The starting design was a nanobody (VHH) modelled against a DUF3151 domain-containing protein, with its CDR3 lying across a helical face of the target and its CDR2 and framework meeting neighbouring loops. All structures and effects described here are unverified predictions from a structural model, not measurements.

Target sequence: MTIHENLLGGPPPTHLPDDPEPRELLAKGTSPAEVAGRYPASSLAWAQLADDAFERGAAVESYAYARTGYHRGLDALRRSGWKGHGPVPWEHEPNRGFLRALHALARAAQAIGEQEEYERCTQFLKDSSEAAARTLG

Starting nanobody sequence: QVQLVESGGGLVQAGGSLRLSCAASGSVSGIIAMGWYRQAPGKQRELVAAITSSGSTDYADSVKGRFTISRDNAKNTVYLQMNSLKPGDTAVYYCNLLQDVDYRLYHYWGQGTQVTVSS

In silico complex, binder last:
């Protein structure tokens, strides 16, 4: 008996629609701050800002950027049919802005001592995508 | 905080019916969804049925056409009508509630109610 056979009817995955322009601008070297200002509803640039701030040791800034990216991504999931459960696969590129923002929020929450939020976000990331948790961890 | 109280489980013969209830109490604002999960011995807990605050539903493929989830919005209560029960439906059934408190998502679980379907 395999887990997949015994888990028939698990919640369907959520696949966010592609949003290529913020991704393409970042790839061309446009600053994440400019991209976030132009596409504030997109999680990807906020996640990049959170990563960059964390690398500088600016954990509170990282927290603020990560929180913004996480909220935007959660709103997008809800608009795309996410019902509060089910996978958000890392393998689906348009999902990665949300998953990165969620990871960055967990990381920043831990750094500033918000332990309960760190634990919540870490578990949410694992529930959403084990692949993301492994890759970003 | 939120508390969930399940009822309606029991022993039934194959082909029979049961109706489960789950009442939510406490700080019940911000409910996104309520639902039923089940866990048979030695197996992982699996989603059976869920209903959102707007009334949208999901079902496991193994129960489609046999089980119906419904909600009484005024009572914050969900029901699972289980018809044409099979021995494979034997499990502990858990009520779940997902709450959104300012983008912080929390799950609450009931203690579970046993459903046993004899052949």
């Amino acid at each position: 008996m395999t887990i997949h056979e015994n888990l028939l009817g698990g919640p369907p995955p959520t696949h966010l629609p592609d949003d290529p322009e913020p991704r393409e601008l970042l790839a061309k070297g446009t600053s994440p701050a400019e991209v976030a200002g132009r596409y504030p509803a997109s999680s990807l640039a906020w996640a990049q800002l959170a990563d960059d701030a964390f690398e500088r040791g600016a954990a509170v800034e990282s927290y603020a950027y990560a929180r913004t990216g996480y909220h935007r991504g959660l709103d997008a999931l809800r608009r795309s049919g996410w019902k509060g459960h089910g996978p958000v696969p890392w393998e689906h590129e348009p999902n990665r802005g949300f998953l990165r923002a969620l990871h960055a929020l967990a990381r920043a929450a831990q750094a500033i001592g918000e332990q309960e939020e760190y634990e919540r976000c870490t578990q949410f990331l694992k529930d959403s995508s084990e692949a993301a948790a492994r890759t970003l961890g | 905080q939120v508390q969930l109280v399940e009822s309606g489980g029991g022993l039934v013969q194959a082909g029979g019916s049961l109706r489960l209830s789950c009442a939510a109490s406490g700080s019940v604002s911000g409910i996104i969804a309520m639902g039923w999960y089940r866990q048979a011995p030695g197996k992982q807990r699996e989603l059976v049925a869920a209903i959102t605050s707007s009334g949208s539903t999901d079902y496991a493929d193994s129960v489609k056409g046999r089980f119906t989830i419904s909600r009484d919005n005024a009572k914050n209560t969900v029901y699972l009508q289980m018809n044409s029960l099979k021995p494979g439906d034997t499990a502990v059934y858990y009520c779940n509630l997902l709450q959104d408190v300012d983008y912080r998502l929390y799950h609450y679980w009931g203690q579970g109610t046993q459903v046993t379907v004899s052949s």

Residues are numbered sequentially along each chain, not by an antibody scheme. In CDR3, Y103 lay against the target's H71, L74 and D75, R104 paired with its E114 and E117, L105 rested on its L74, W82 and F124, and Y106 leaned on its R120. In CDR2, T52, S56 and D58 gathered around target K83. This design was the first template, the best design so far on which each variant was built.

Engineered into the template, L98V+L105D+Y106T was predicted to loosen binding greatly. The model could not place this variant reliably, so only the old contacts offered clues. All three replacements were in CDR3, where L98 had rested on target G84 and Y106 on target R120. An aspartate at 105 would bring charge to the hydrophobic patch of L74, W82 and F124, a plausible cost, though not separable from the other two.

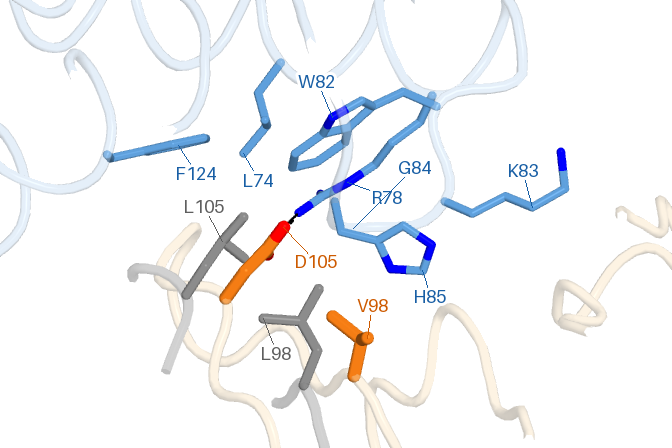
L105D and L98V near target L74, W82, G84 and F124, with old side chains in gray, new ones in orange and target residues in blue. In every panel, a dashed line is a polar contact in that particular model; the text follows the consensus of the predictions, so the two can differ.

When G30S+L105A was introduced into the template, predicted binding was severely weakened, and no dependable pose emerged. G30 in CDR1 had made no consistent contact with the target. The likelier cause was therefore the alanine, too short to cover the surface that L105 had covered, although replacing a glycine can also disturb a loop's shape.

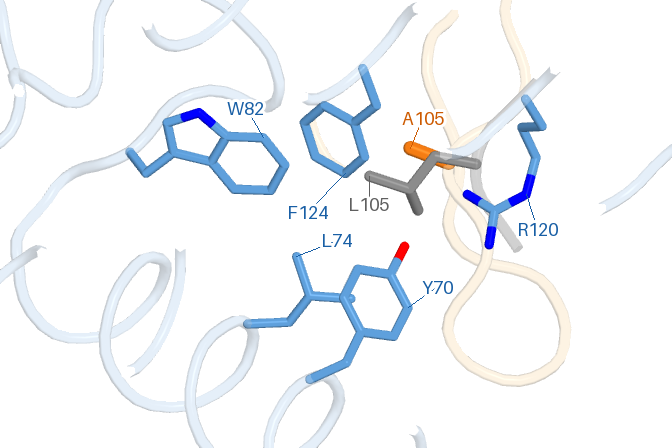
L105A beside target L74, W82 and F124.

From what the model said, D100L+Y103L likely diminished binding sharply, leaving the nanobody's position uncertain. D100 in CDR3 had only grazed target R78. Y103, besides its packing, had hydrogen bonded to target D75 and made a backbone hydrogen bond with Y70. Leucine has neither the flat ring nor the hydroxyl of tyrosine, which could explain the loss, but the two replacements were not tested apart.

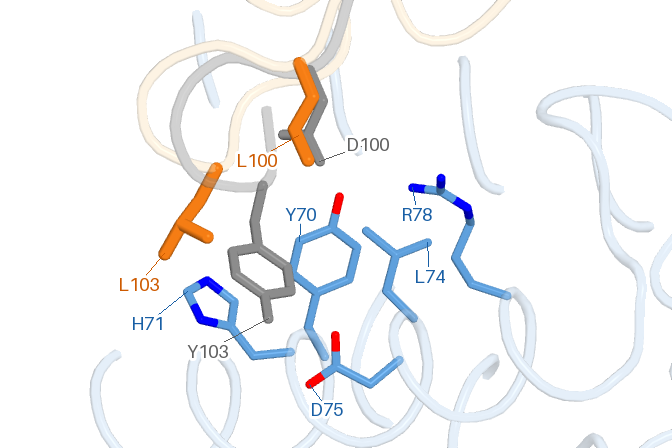
Y103L and D100L near target H71, L74, D75 and R78, with the variant laid onto the template's pose.

Built into the template, A33S+D58N loosened modelled binding by a wide margin. The complex was too uncertain to read. A33 in CDR1 had been at the fringe of target K83, whereas D58 had packed against that lysine and formed a salt bridge with it. Asparagine keeps roughly the shape of aspartate without the charge, so loss of the ion pair was a reasonable suspect.

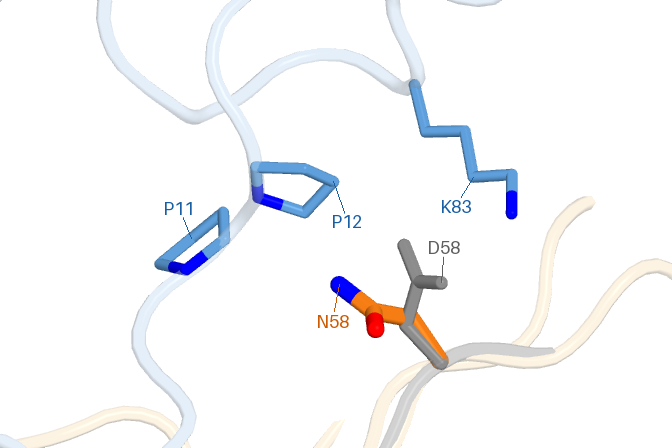
D58N beside target K83, P11 and P12, with the variant superimposed on the template's pose.

With D102T+R104S+L105Q in the template, predicted binding was much weaker, and the model settled on no convincing arrangement. In CDR3, D102 had merely brushed target H71. Serine at 104 could not reproduce the arginine's salt bridges to target E114 and E117, and glutamine at 105 would offer a polar amide to a hydrophobic patch. Either might have accounted for the drop.

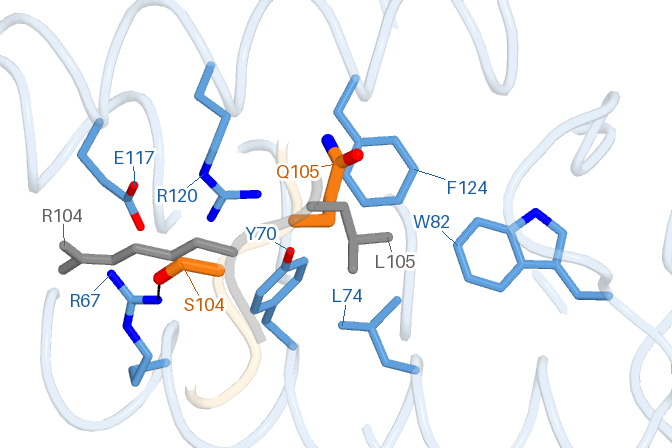
L105Q and R104S among target L74, W82, E117, R120 and F124.

According to the model, A50I+D58N likely reduced binding heavily, again without a trustworthy pose. A50 in CDR2 had sat just within reach of target H85, where a branched isoleucine might have been crowded. D58N had now appeared in two poor variants, which strengthened the case for a negative charge beside target K83 without isolating it.

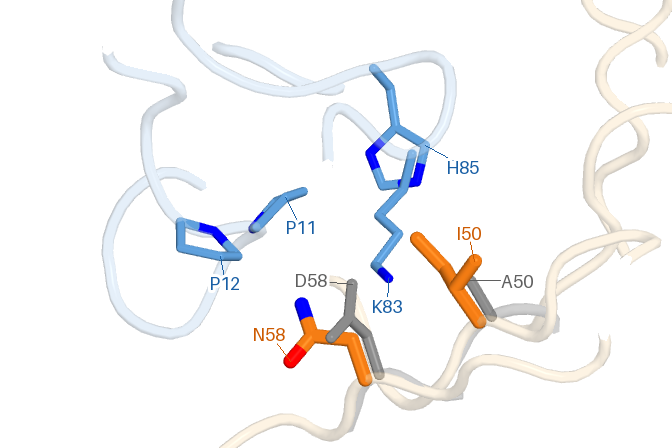
D58N and A50I near target K83 and H85.

Engineered into the template, L105I+Y106H was expected to loosen binding greatly. No reliable binding geometry was found. Isoleucine is as hydrophobic as leucine but branches closer to the backbone, and histidine offers a smaller, more polar ring than tyrosine. Together they may have spoiled the fit of CDR3 against target W82, F124 and R120.

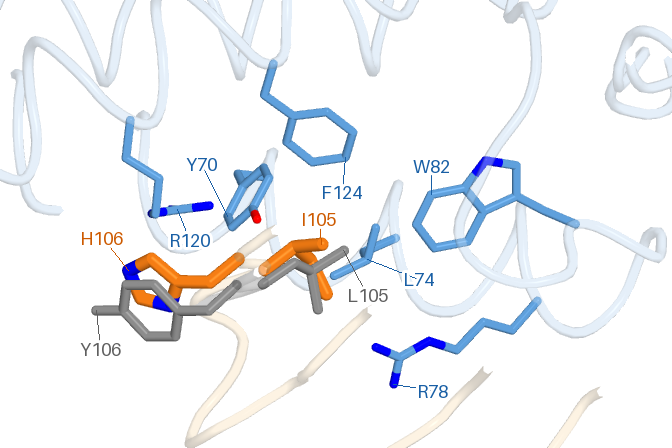
L105I and Y106H facing target W82, R120 and F124.

When D58G+Y103R was introduced, computed binding fell steeply and the pose became indeterminate. Glycine removed the side chain that had paired with target K83. Arginine at 103 could in principle have paired with target D75, but its flexible, charged chain was probably a poor substitute for a ring lying on H71 and L74. Both contact regions changed at once, so their shares were unknown.

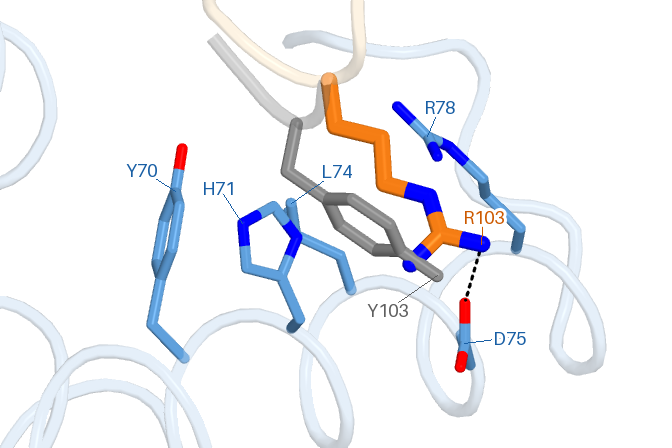
Y103R beside target Y70, H71, L74 and D75.

From what the model said, A33N+D100L likely enhanced binding. Where alanine had hardly reached the target, N33 hydrogen bonded to the backbone of K83 and to H85. L100 packed on target L74 and R78, presumably suiting the nonpolar part of the arginine better than aspartate had. There were costs: the binder's I32 no longer packed on R78, L105 left L74, and R104 lost its salt bridge to E114 while nearing the positive R120. Neither replacement could be credited alone, but leucine at 100 was evidently tolerated, pointing to Y103L as the problem in the earlier pair. Both were carried forward in the new template.

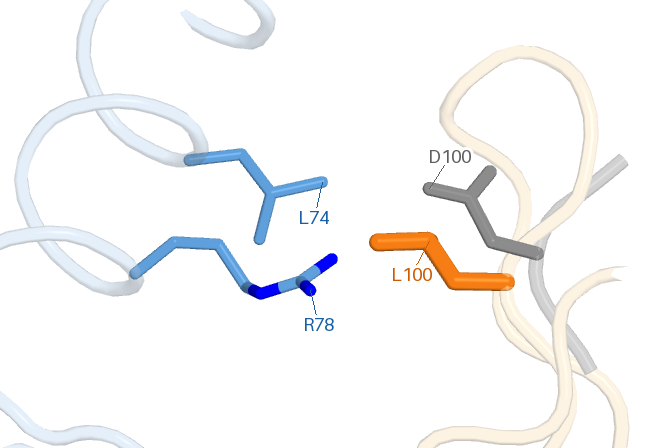
D100L next to target L74 and R78.

Added to this template, L98N+L105I loosened predicted binding. L98 had packed on target G84 and H85, while N98 gave up G84 and added a hydrogen bond to H85. I105 kept W82 and F124 and also reached G84. Elsewhere, the binder's D58 lost its packing on K83 and a hydrogen bond it had been making to H85, L47 shifted from target P11 to G10, and I32 came against K83. The local contacts did not explain the decline, but the weaker hold of D58 may have contributed. The template stayed as it was.

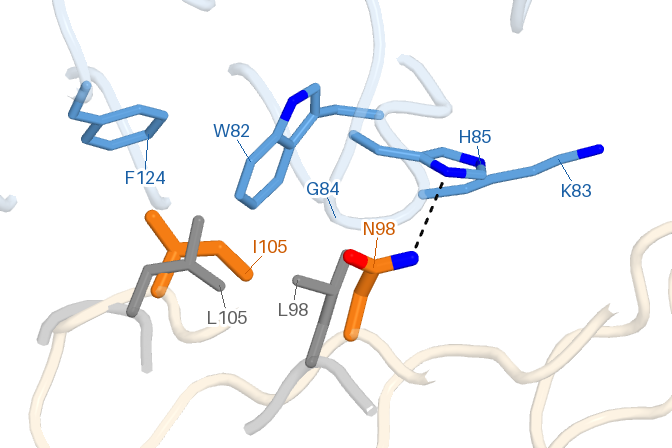
L105I and L98N near target W82, G84, H85 and F124.

When Y59S+Y103L was introduced, modelled binding was drastically weakened, with no credible pose. Y59 in CDR2 had only skimmed target G9. The replacement at 103 was the more likely cause, since it removed both the aromatic ring and the group that bonded to target D75.

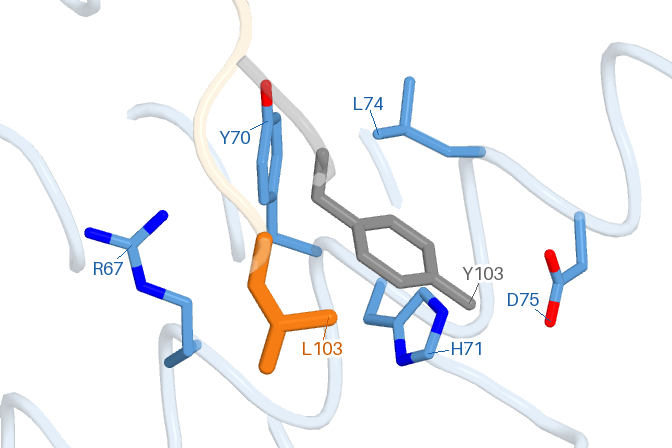
Y103L beside target Y70, H71, L74 and D75.

In the model's estimate, Y59E+Y103M+H107Q likely diminished binding greatly. Here the contacts could be read. E59 and, in CDR3, Q107 had no stable contact, where their predecessors had lightly touched target G9 and D127. M103 retained the backbone hydrogen bond with Y70 and the packing on H71 and L74, but lost all contact with D75. This suggested that hydrophobic bulk at 103 was not enough, although the other replacements may have added to the loss.

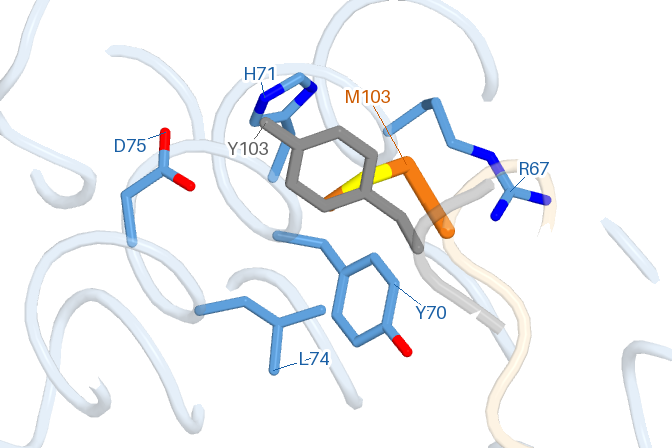
Y103M among target Y70, H71, L74 and D75.

Engineered into the template, Y59F+L98W+Y103L was predicted to loosen binding severely, and the nanobody could not be positioned with confidence. F59 removed only a hydroxyl at the edge of the interface. Tryptophan at 98 may have been too large for the space by target G84 and H85, and leucine at 103 again had no way to hydrogen bond with D75.

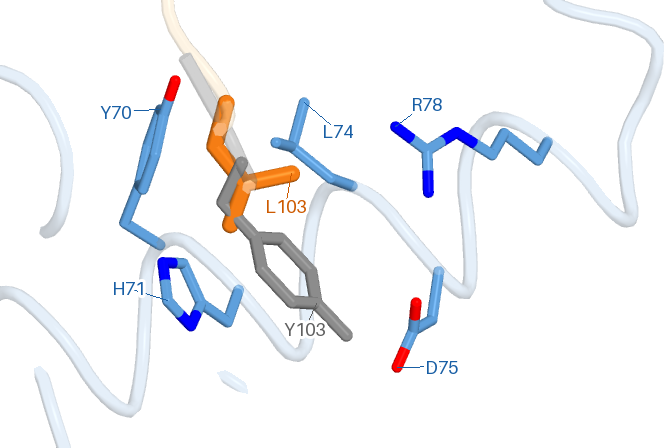
Y103L near target H71, L74, D75 and R78.

When I32L+L98T+H107R was introduced, predicted binding was improved. In CDR1, I32 had been loosely adjacent to target R78, W82, K83 and G84, whereas L32 packed on W82. The smaller T98 kept G84 but no longer packed on H85. R107 turned the histidine's glancing contact with target D127 into a salt bridge and also hydrogen bonded to the backbone of G84. Its length and charge offered an attractive explanation, though no variant separated the three replacements. All three entered the template.

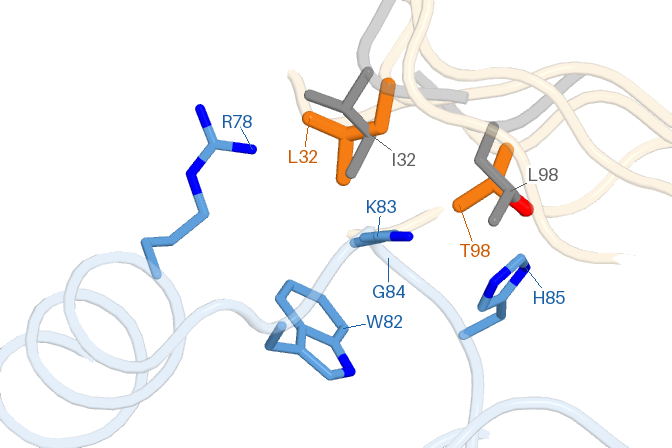
I32L and L98T beside target W82, K83, G84 and H85.

From what the model said, T98I+Y103V likely diminished binding sharply, and no secure pose remained. Isoleucine added nonpolar bulk beside target G84. Valine at 103 was probably too short to span H71, L74 and D75, and it lacked a hydroxyl, consistent with the other variants that had given up this tyrosine. Neither replacement was kept.

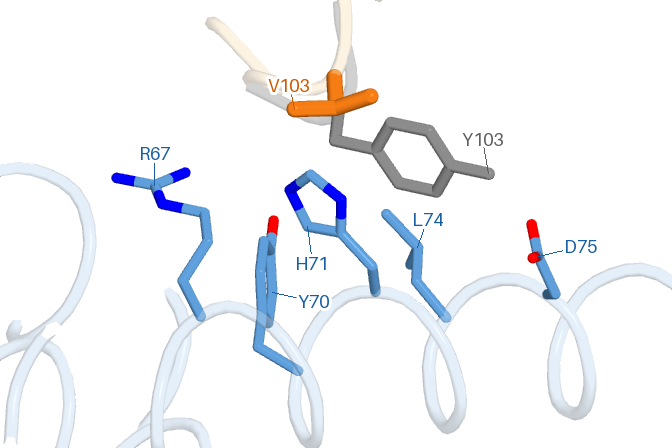
Y103V near target Y70, H71, L74 and D75, with the variant laid onto the template's pose.

The best design overall carried I32L+A33N+L98T+D100L+H107R. It was predicted to bind far better than the starting nanobody, with a confidently modelled interface.

Final nanobody sequence: QVQLVESGGGLVQAGGSLRLSCAASGSVSGILNMGWYRQAPGKQRELVAAITSSGSTDYADSVKGRFTISRDNAKNTVYLQMNSLKPGDTAVYYCNLTQLVDYRLYRYWGQGTQVTVSS

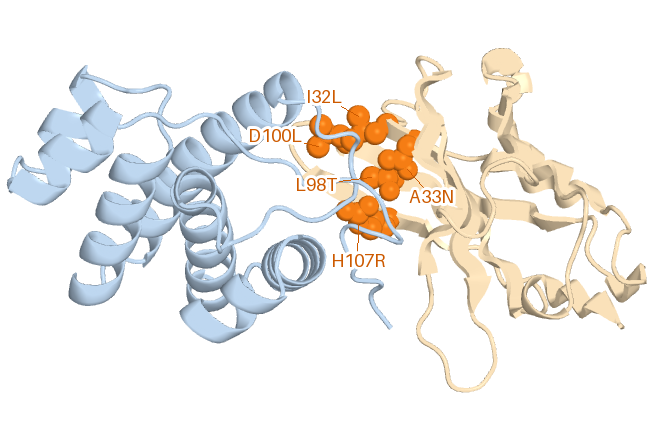
The whole final complex, with the target in pale blue, the nanobody in pale orange and side chains that differ from the start as orange spheres.

For this target, the predictions favored keeping three features of the binder: tyrosine at 103, packed on H71 and L74 and hydrogen bonded to D75; leucine at 105, against W82 and F124; and aspartate at 58, paired with K83. Every variant that altered one of them was predicted to bind less well, though always alongside other replacements. R104 at target E117 and Y106 on R120 also belonged to the favored interface, on thinner evidence.

Predicted gains came with better use of positions that had scarcely reached the target: leucines at 32 and 100 against W82 and L74/R78, a hydrogen-bonding asparagine at 33 by the K83 backbone, and a long, positive arginine at 107 for D127, accompanied by a compact threonine at 98 beside G84. The predictions argued against aliphatic or charged substitutes for the tyrosine at 103, small, polar or β-branched residues at 105, and removal of the negative charge at 58.